The target is the DUF2249 domain-containing protein of Sulfobacillus thermosulfidooxidans.

Target sequence: MIIQKKVSQFPAKQRHWHLLEAFDNLAVGDTLILEANHNPAPFIHEFQQLRRGGMVQMDEEGPKRWIFRLIKLQEDSERPMPLL

Starting nanobody binder, numbered sequentially along the chain: EVQLVESGGGLVQPGGSLRLSCAASGFTFSSSLMYWVRQAPGKGLEWVATITKDGDNTLYVDSVKGRFTISRDNAKKSLYLQMNSLRAEDTAVYYCARLPTYYEIVKGGGGLGDYRGQGTLVTVSS

Folding the sequences together gives this model.
């Protein structure tokens, strides 16, 4: 399944936590497509550290719009969350 | 025109090795996540391995971990699969595949293996 969301649709407070939760709710083989109006590099770095069963594909690299995909290939047995 | 051409398949004994190659053209290879899928006789497509655009992250289906290595050479627009310690259950047609572009997804593309080559047959048999 492919799910599309804008990053702005997630609560600004603890946004990275909510994006990780959205990824964790995917089934294996699903993709979450995210559109952002700011460079998502900080989140992408954090995602790659905290979710080893997922992969990232950058589809559009700004400066006005970023589109990237979080692809769930395996379940993660440990799903730590970022502080704050 | 997008083309993915697999090669290197063949007949090999259990415990043997093969190296598969994939030549890519018609898209920006160095910007695309690439993967291998396989189809055993009478079975559906199975994801095997994935590599990021720069090759800095790889992921494998559990049944091949420690035996298969995915790699790429962006200068040569080539994707590889080194297969060691082959087993009978590895018998399949192996396909090189790319992710769809965002444009292709919004037009309804994006199934597993929708953007794959013709495949190369690997047979593992005594």
């Amino acid at each position: 399944m492919i799910i599309q969301k804008k990053v702005s649709q997630f609560p600004a407070k603890q946004r990275h936590w909510h994006l990780l939760e959205a990824f964790d709710n995917l089934a294996v083989g699903d993709t979450l497509i995210l559109e952002a109006n700011h460079n998502p590099a900080p989140f992408i770095h954090e995602f790659q550290q905290l979710r080893r069963g997922g992969m990232v594909q950058m589809d559009e690299e700004g400066p006005k719009r970023w589109i990237f995909r979080l692809i769930k290939l395996q379940e993660d047995s440990e799903r730590p969350m970022p502080l704050l | 025109e997008v083309q993915l051409v697999e090669s290197g398949g063949g007949l090999v004994q259990p415990g043997g090795s093969l190296r598969l190659s994939c030549a890519a053209s018609g898209f920006t290879f160095s910007s695309s996540l690439m993967y291998w899928v396989r189809q055993a006789p009478g079975k559906g497509l199975e994801w095997v391995a994935t590599i990021t655009k720069d090759g800095d992250n790889t992921l494998y289906v559990d049944s091949v971990k420690g035996r298969f290595t995915i790699s790429r050479d962006n200068a040569k627009k080539s994707l590889y699969l080194q297969m060691n310690s082959l087993r009978a259950e590895d018998t399949a047609v192996y396909y090189c595949a790319r992710l769809p572009t965002y444009y292709e997804i919004v037009k309804g593309g994006g199934g597993l293996g929708d953007y794959r080559g013709q495949g190369t047959l690997v047979t593992v048999s005594s």

All structures and effects on binding are computed estimates, and none has been tested by experiment.

In trial 1, the pair p.Leu33Trp and p.Asn57Arg is predicted to weaken binding. In the starting binder, Leu33 of CDR1 rests against target Met55 and forms a backbone hydrogen bond with target Gln57, while Asn57 of CDR2 also touches that methionine. The variant cannot be placed reliably on the target, and the two effects cannot be separated. The starting design remains the parent sequence, the best so far, on which the next variant is built.

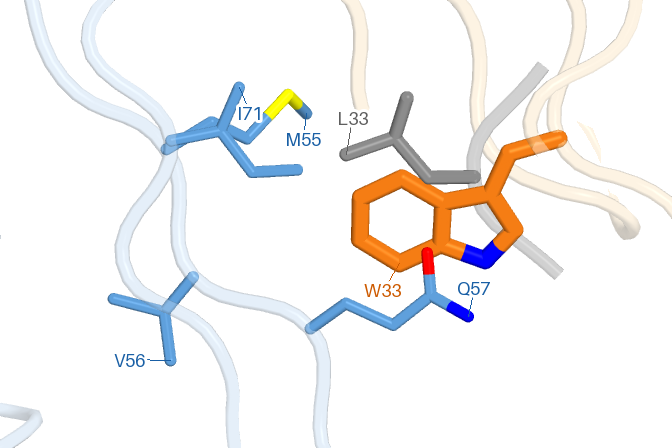
The p.Leu33Trp site, with the old side chain gray, the new one orange, and target Met55, Val56, Gln57 and Ile71 blue. In every panel, a dashed line is a polar contact in that particular model; only those that persist from model to model count as bonds in the text.

With p.Ile105Asp in trial 2, binding is expected to decrease relative to the parent sequence. Binder Ile105, in CDR3, lies against target Ile2, Ile33 and Arg69, whereas aspartate finds no lasting partner. A carboxylate probably suits the two isoleucines poorly. New hydrogen bonds from binder Thr101 and Tyr103 to target Arg69 and Glu60, respectively, do not compensate, and isoleucine stays.

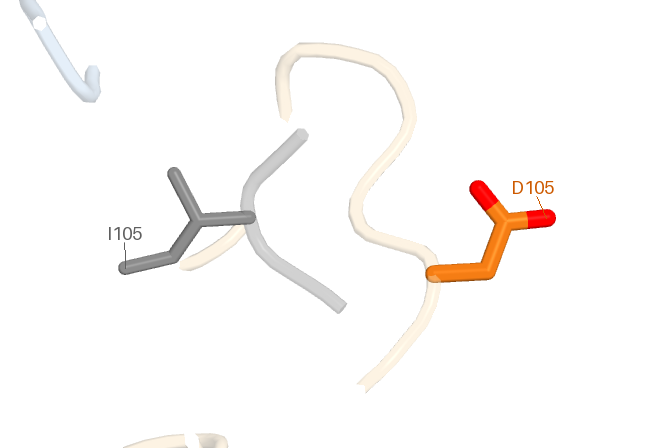
The p.Ile105Asp site, with the old binder laid onto the new pose and no target residue near enough to draw.

Computationally, the binder carrying p.Tyr102Val in trial 3 binds comparably to the parent sequence. This CDR3 tyrosine spans target Ile33, Asp59 and Ile67. Valine reaches only the aspartate, and binder Leu33 loses touch with target Met55. The contacts do not explain why these losses cost so little. The mutation is not adopted.

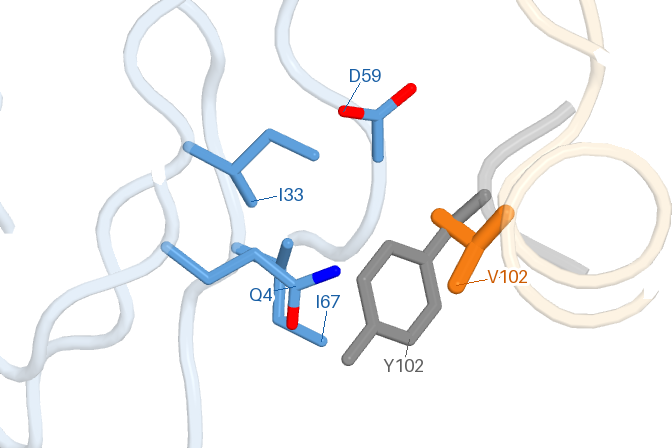
Mutation p.Tyr102Val beside target Gln4, Ile33, Asp59 and Ile67.

In trial 4, combining p.Leu33Met with p.Ile105Asp greatly weakens predicted binding. No dependable pose emerges, and the pair is dropped. The aspartate alone is less damaging, which suggests that a longer, more flexible side chain beside target Met55 adds to the penalty.

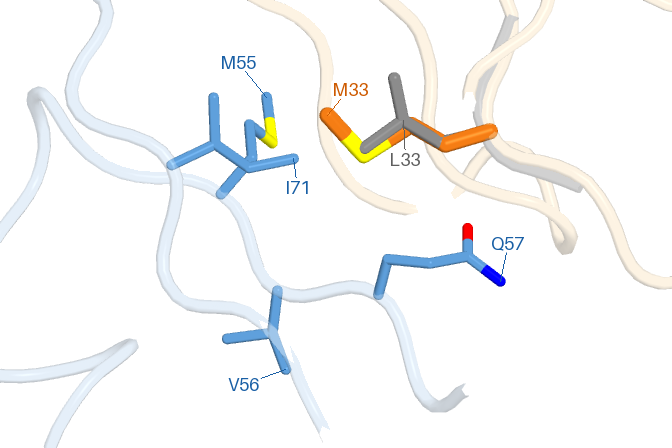
Mutation p.Leu33Met, laid onto the earlier pose, with target Met55, Val56, Gln57 and Ile71.

Once p.Ser32Tyr and p.Leu59Asp are introduced in trial 5, binding is expected to fall far below that of the parent sequence. Binder Ser32, in CDR1, only grazes target Gln57, while binder Leu59, in CDR2, covers target Gly53 and Leu73. The variant's position is uncertain. A charge against that nonpolar patch is a plausible cause, but the bulky tyrosine may contribute, and neither is kept.

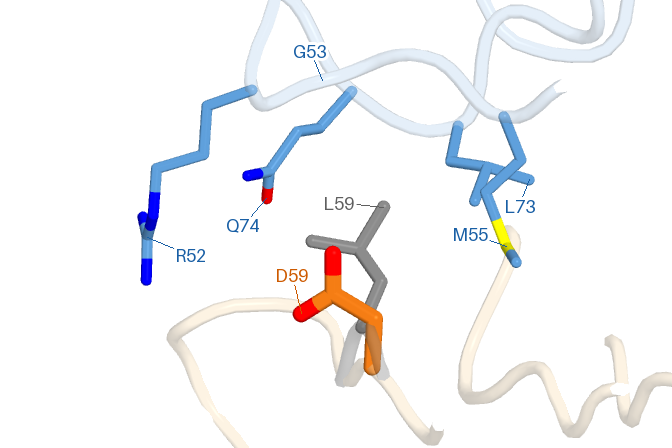
Mutation p.Leu59Asp near target Gly53, Met55, Leu73 and Gln74.

In the model, the binder carrying p.Thr50Val in trial 6 binds more favorably than the parent sequence. Both side chains at this CDR2 position contact target Met55 and Leu73. Valine preserves the branched shape but exchanges a hydroxyl for a methyl group, which may better suit these hydrophobic neighbors in this background. This variant becomes the parent sequence.

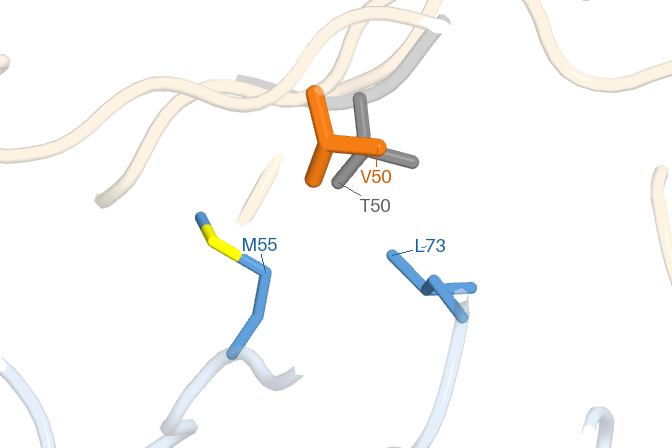
Mutation p.Thr50Val with target Met55 and Leu73.

In trial 7, p.Asn57Gln has essentially no effect on predicted binding. The longer amide leaves target Met55 to touch and hydrogen-bond with target Gln48. The gain and loss may simply cancel, and the parent sequence keeps asparagine.

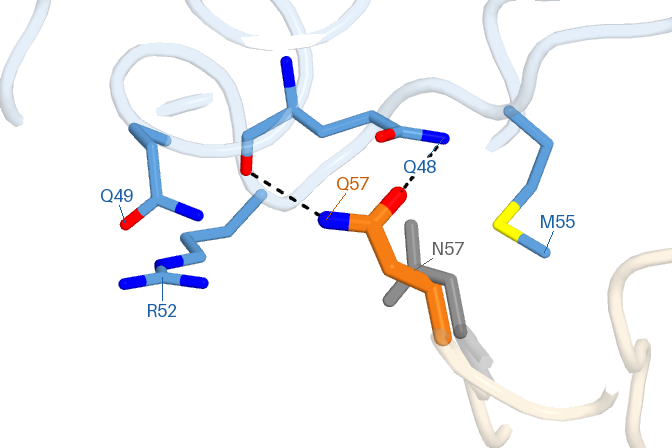
Mutation p.Asn57Gln among target Gln48, Gln49, Arg52 and Met55.

With p.Leu59Tyr in trial 8, binding is expected to decrease sharply. Binder Leu59 now nestles among target Gly53, Met55, Leu73 and Gln74, but the tyrosine variant yields no convincing complex. Its rigid ring may be too large for the space, and leucine is retained.

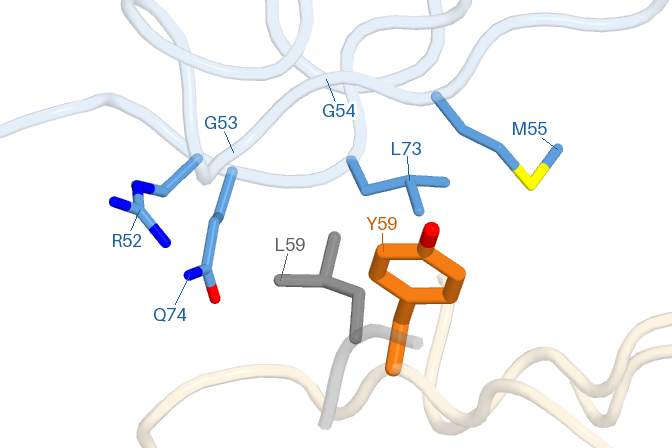
Mutation p.Leu59Tyr beside target Gly53, Met55, Leu73 and Gln74.

Computationally, the binder carrying p.Lys53Thr and p.Asn57Arg in trial 9 binds better than the parent sequence. In CDR2, Lys53 only brushes target Glu61, and threonine makes no persistent contact. Binder Arg57 trades the asparagine's contact with target Met55 for packing against target Gln48 and a hydrogen bond to its backbone. Binder Leu33 and Leu59 also lose contact with the methionine. Arginine's reach may explain the gain, although neither mutation is tested alone. Both are carried forward.

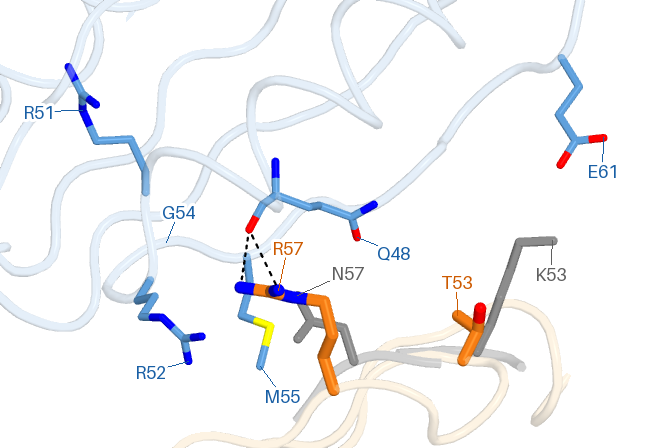
Mutations p.Asn57Arg and p.Lys53Thr with target Gln48, Arg51, Arg52, Gly54, Met55 and Glu61.

In trial 10, p.Tyr102Gln is predicted to weaken binding greatly. Glutamine still touches target Asp59 and Ile67 but loses target Ile33. Valine also loses that contact, with little cost in an earlier parent sequence, so the loss alone is an incomplete explanation. A polar amide may be less welcome near these isoleucines than a ring or small hydrocarbon. Tyrosine stays.

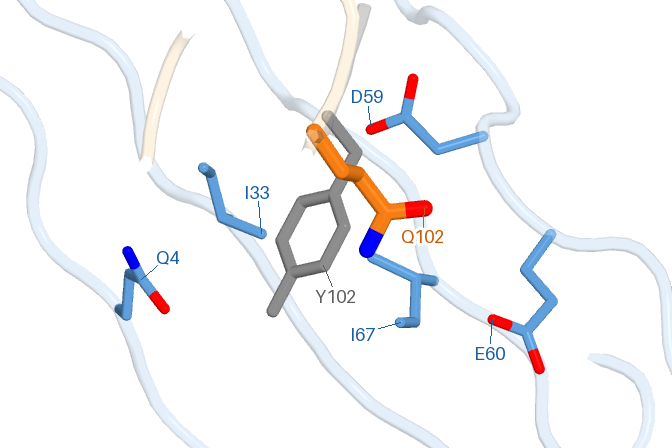
Mutation p.Tyr102Gln near target Gln4, Ile33, Asp59, Glu60 and Ile67.

Once p.Leu33Tyr is made in trial 11, binding is expected to drop steeply relative to the parent sequence. Binder Leu33 lies against target Gln57 and shares a backbone hydrogen bond with it, whereas the variant has no well-defined pose. An aromatic ring may crowd this close approach, as tryptophan may in trial 1. The mutation is discarded.

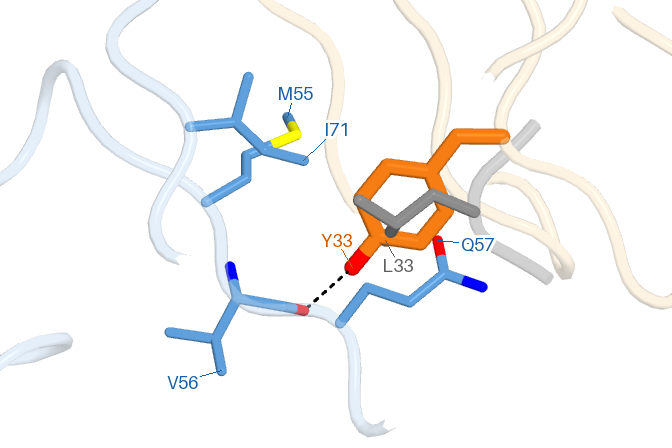
Mutation p.Leu33Tyr with target Met55, Val56, Gln57 and Ile71.

In the model, the binder carrying p.Thr52Asn in trial 12 binds more favorably than the parent sequence. This CDR2 residue's own contact with target Met55 becomes marginal, and binder Ile105 leaves target Ile33. However, binder Leu33 regains the methionine, and binder Arg57 adds a hydrogen bond to the backbone of target Arg51. The benefit therefore seems indirect, arising from how neighboring residues settle. Asn52 joins the parent sequence.

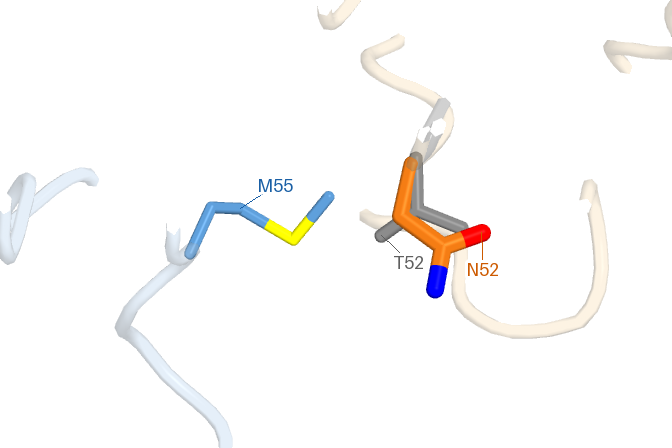
Mutation p.Thr52Asn beside target Met55.

In trial 13, p.Arg57Asp weakens predicted binding. Binder Arg57 hydrogen-bonds to the backbone of target Gln48, Arg51, Arg52 and Gly54, where a helix gives way to a loop, and leans on target Gln48 and Met55. Aspartate only skims this surface. It is short and cannot donate hydrogen bonds to carbonyl oxygens, which probably explains the loss. Arginine is kept.

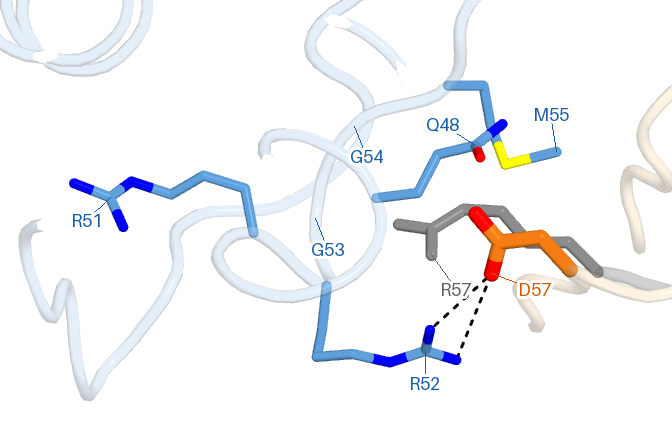
Mutation p.Arg57Asp among target Gln48, Arg51, Arg52, Gly54 and Met55.

With p.Pro100Trp and p.Tyr102Asn in trial 14, binding is expected to decrease greatly. In the parent sequence, Pro100 of CDR3 makes a backbone hydrogen bond with target Arg69, and binder Tyr102 covers target Ile33, Asp59 and Ile67. The variant cannot be positioned with confidence. Losing proline may reshape the loop, and asparagine may share glutamine's drawbacks, but neither effect is isolated. Both are set aside.

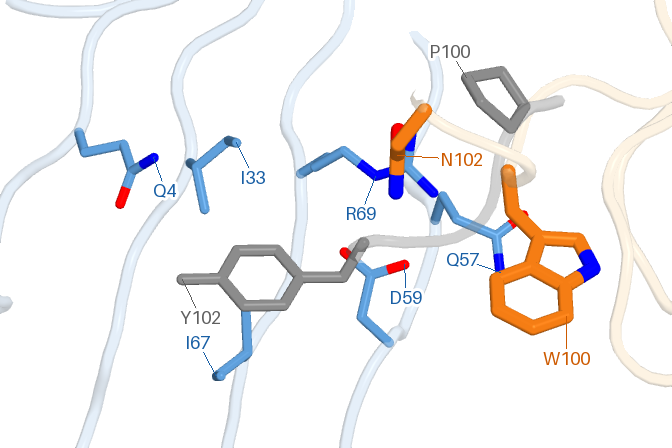
Mutations p.Tyr102Asn and p.Pro100Trp, laid onto the earlier pose, with target Ile33, Gln57, Asp59, Ile67 and Arg69.

Computationally, the binder carrying p.Leu59Tyr and p.Pro100Tyr in trial 15 binds far less favorably than the parent sequence. The mutations replace the leucine facing target Gly53, Met55 and Leu73 and the proline facing target Arg69, and no reliable complex results. Since p.Leu59Tyr is already very damaging alone, the trial reveals little about the proline. The parent sequence is unchanged.

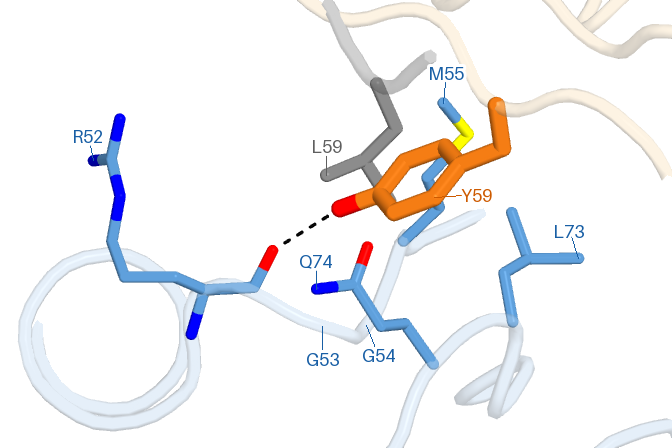
Mutation p.Leu59Tyr near target Arg52, Gly53, Gly54, Met55, Leu73 and Gln74.

In trial 16, the reversion p.Val50Thr leaves predicted binding about the same. Threonine keeps the contacts with target Met55 and Leu73, and binder Ile105 regains target Ile33. Valine's advantage in trial 6 thus appears to depend on the surrounding sequence. With no clear gain from reverting, valine remains.

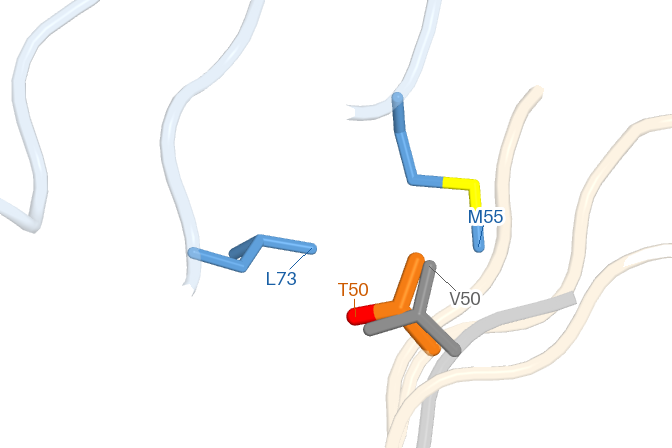
Mutation p.Val50Thr with target Met55 and Leu73.

Once p.Val50Ala and p.Leu99Asp are combined in trial 17, binding is expected to fall sharply. Binder Val50 meets target Met55 and Leu73, and Leu99 of CDR3 meets target Gln57 and Ile71. The variant finds no trustworthy pose. Alanine may leave a gap and aspartate may bury a charge, so either could be responsible, and neither is adopted.

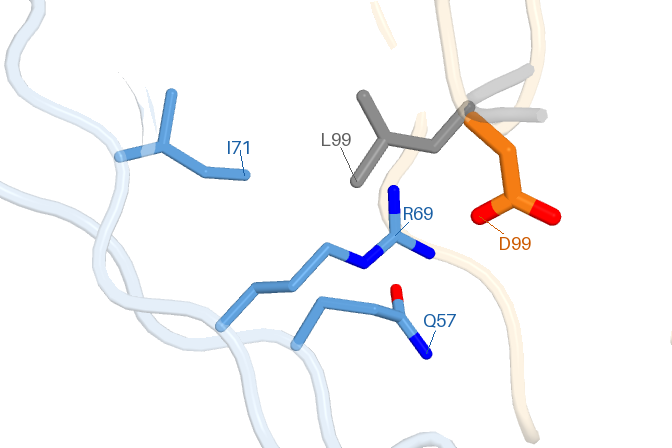
Mutation p.Leu99Asp, laid onto the earlier pose, with target Gln57, Arg69 and Ile71.

The best design overall is the trial 12 variant, which carries p.Thr50Val, p.Thr52Asn, p.Lys53Thr and p.Asn57Arg. Its interface is modeled with confidence, and it is predicted to bind far better than the starting design.

Final sequence: EVQLVESGGGLVQPGGSLRLSCAASGFTFSSSLMYWVRQAPGKGLEWVAVINTDGDRTLYVDSVKGRFTISRDNAKKSLYLQMNSLRAEDTAVYYCARLPTYYEIVKGGGGLGDYRGQGTLVTVSS

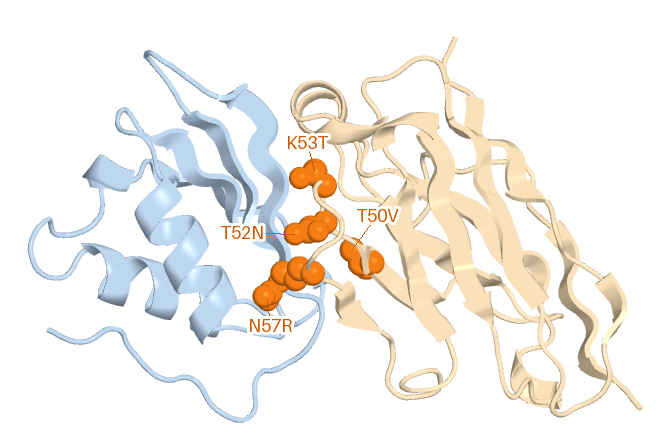
The whole final complex, with the target pale blue, the binder pale orange, and side chains that differ from the start as orange spheres.

Against this target, the predictions favor medium-sized aliphatic side chains around target Met55 and Leu73: leucine at binder positions 33 and 59, and valine at 50, where threonine also serves in the final background. They favor arginine at binder position 57, donating hydrogen bonds to the target backbone between Gln48 and Gly54, with binder Asn52 apparently helping indirectly.

In CDR3, the predictions support keeping Leu99, Tyr102 and Ile105 against the target's strands, although valine is tolerated at 102 in the starting background. Backbone hydrogen bonds complete the interface, joining binder Ser31 and Leu33 to target Gln57, binder Tyr60 to target Gln74, and binder Pro100 to target Arg69, while framework Trp47 rests on target Leu73 and Gln74.

The predictions disfavor tyrosine at binder positions 33 and 59, glutamine at 102, and aspartate at 57 and 105. Aspartate at 59 or 99 and aromatic residues at 100 also look risky, though that evidence comes only from paired mutations.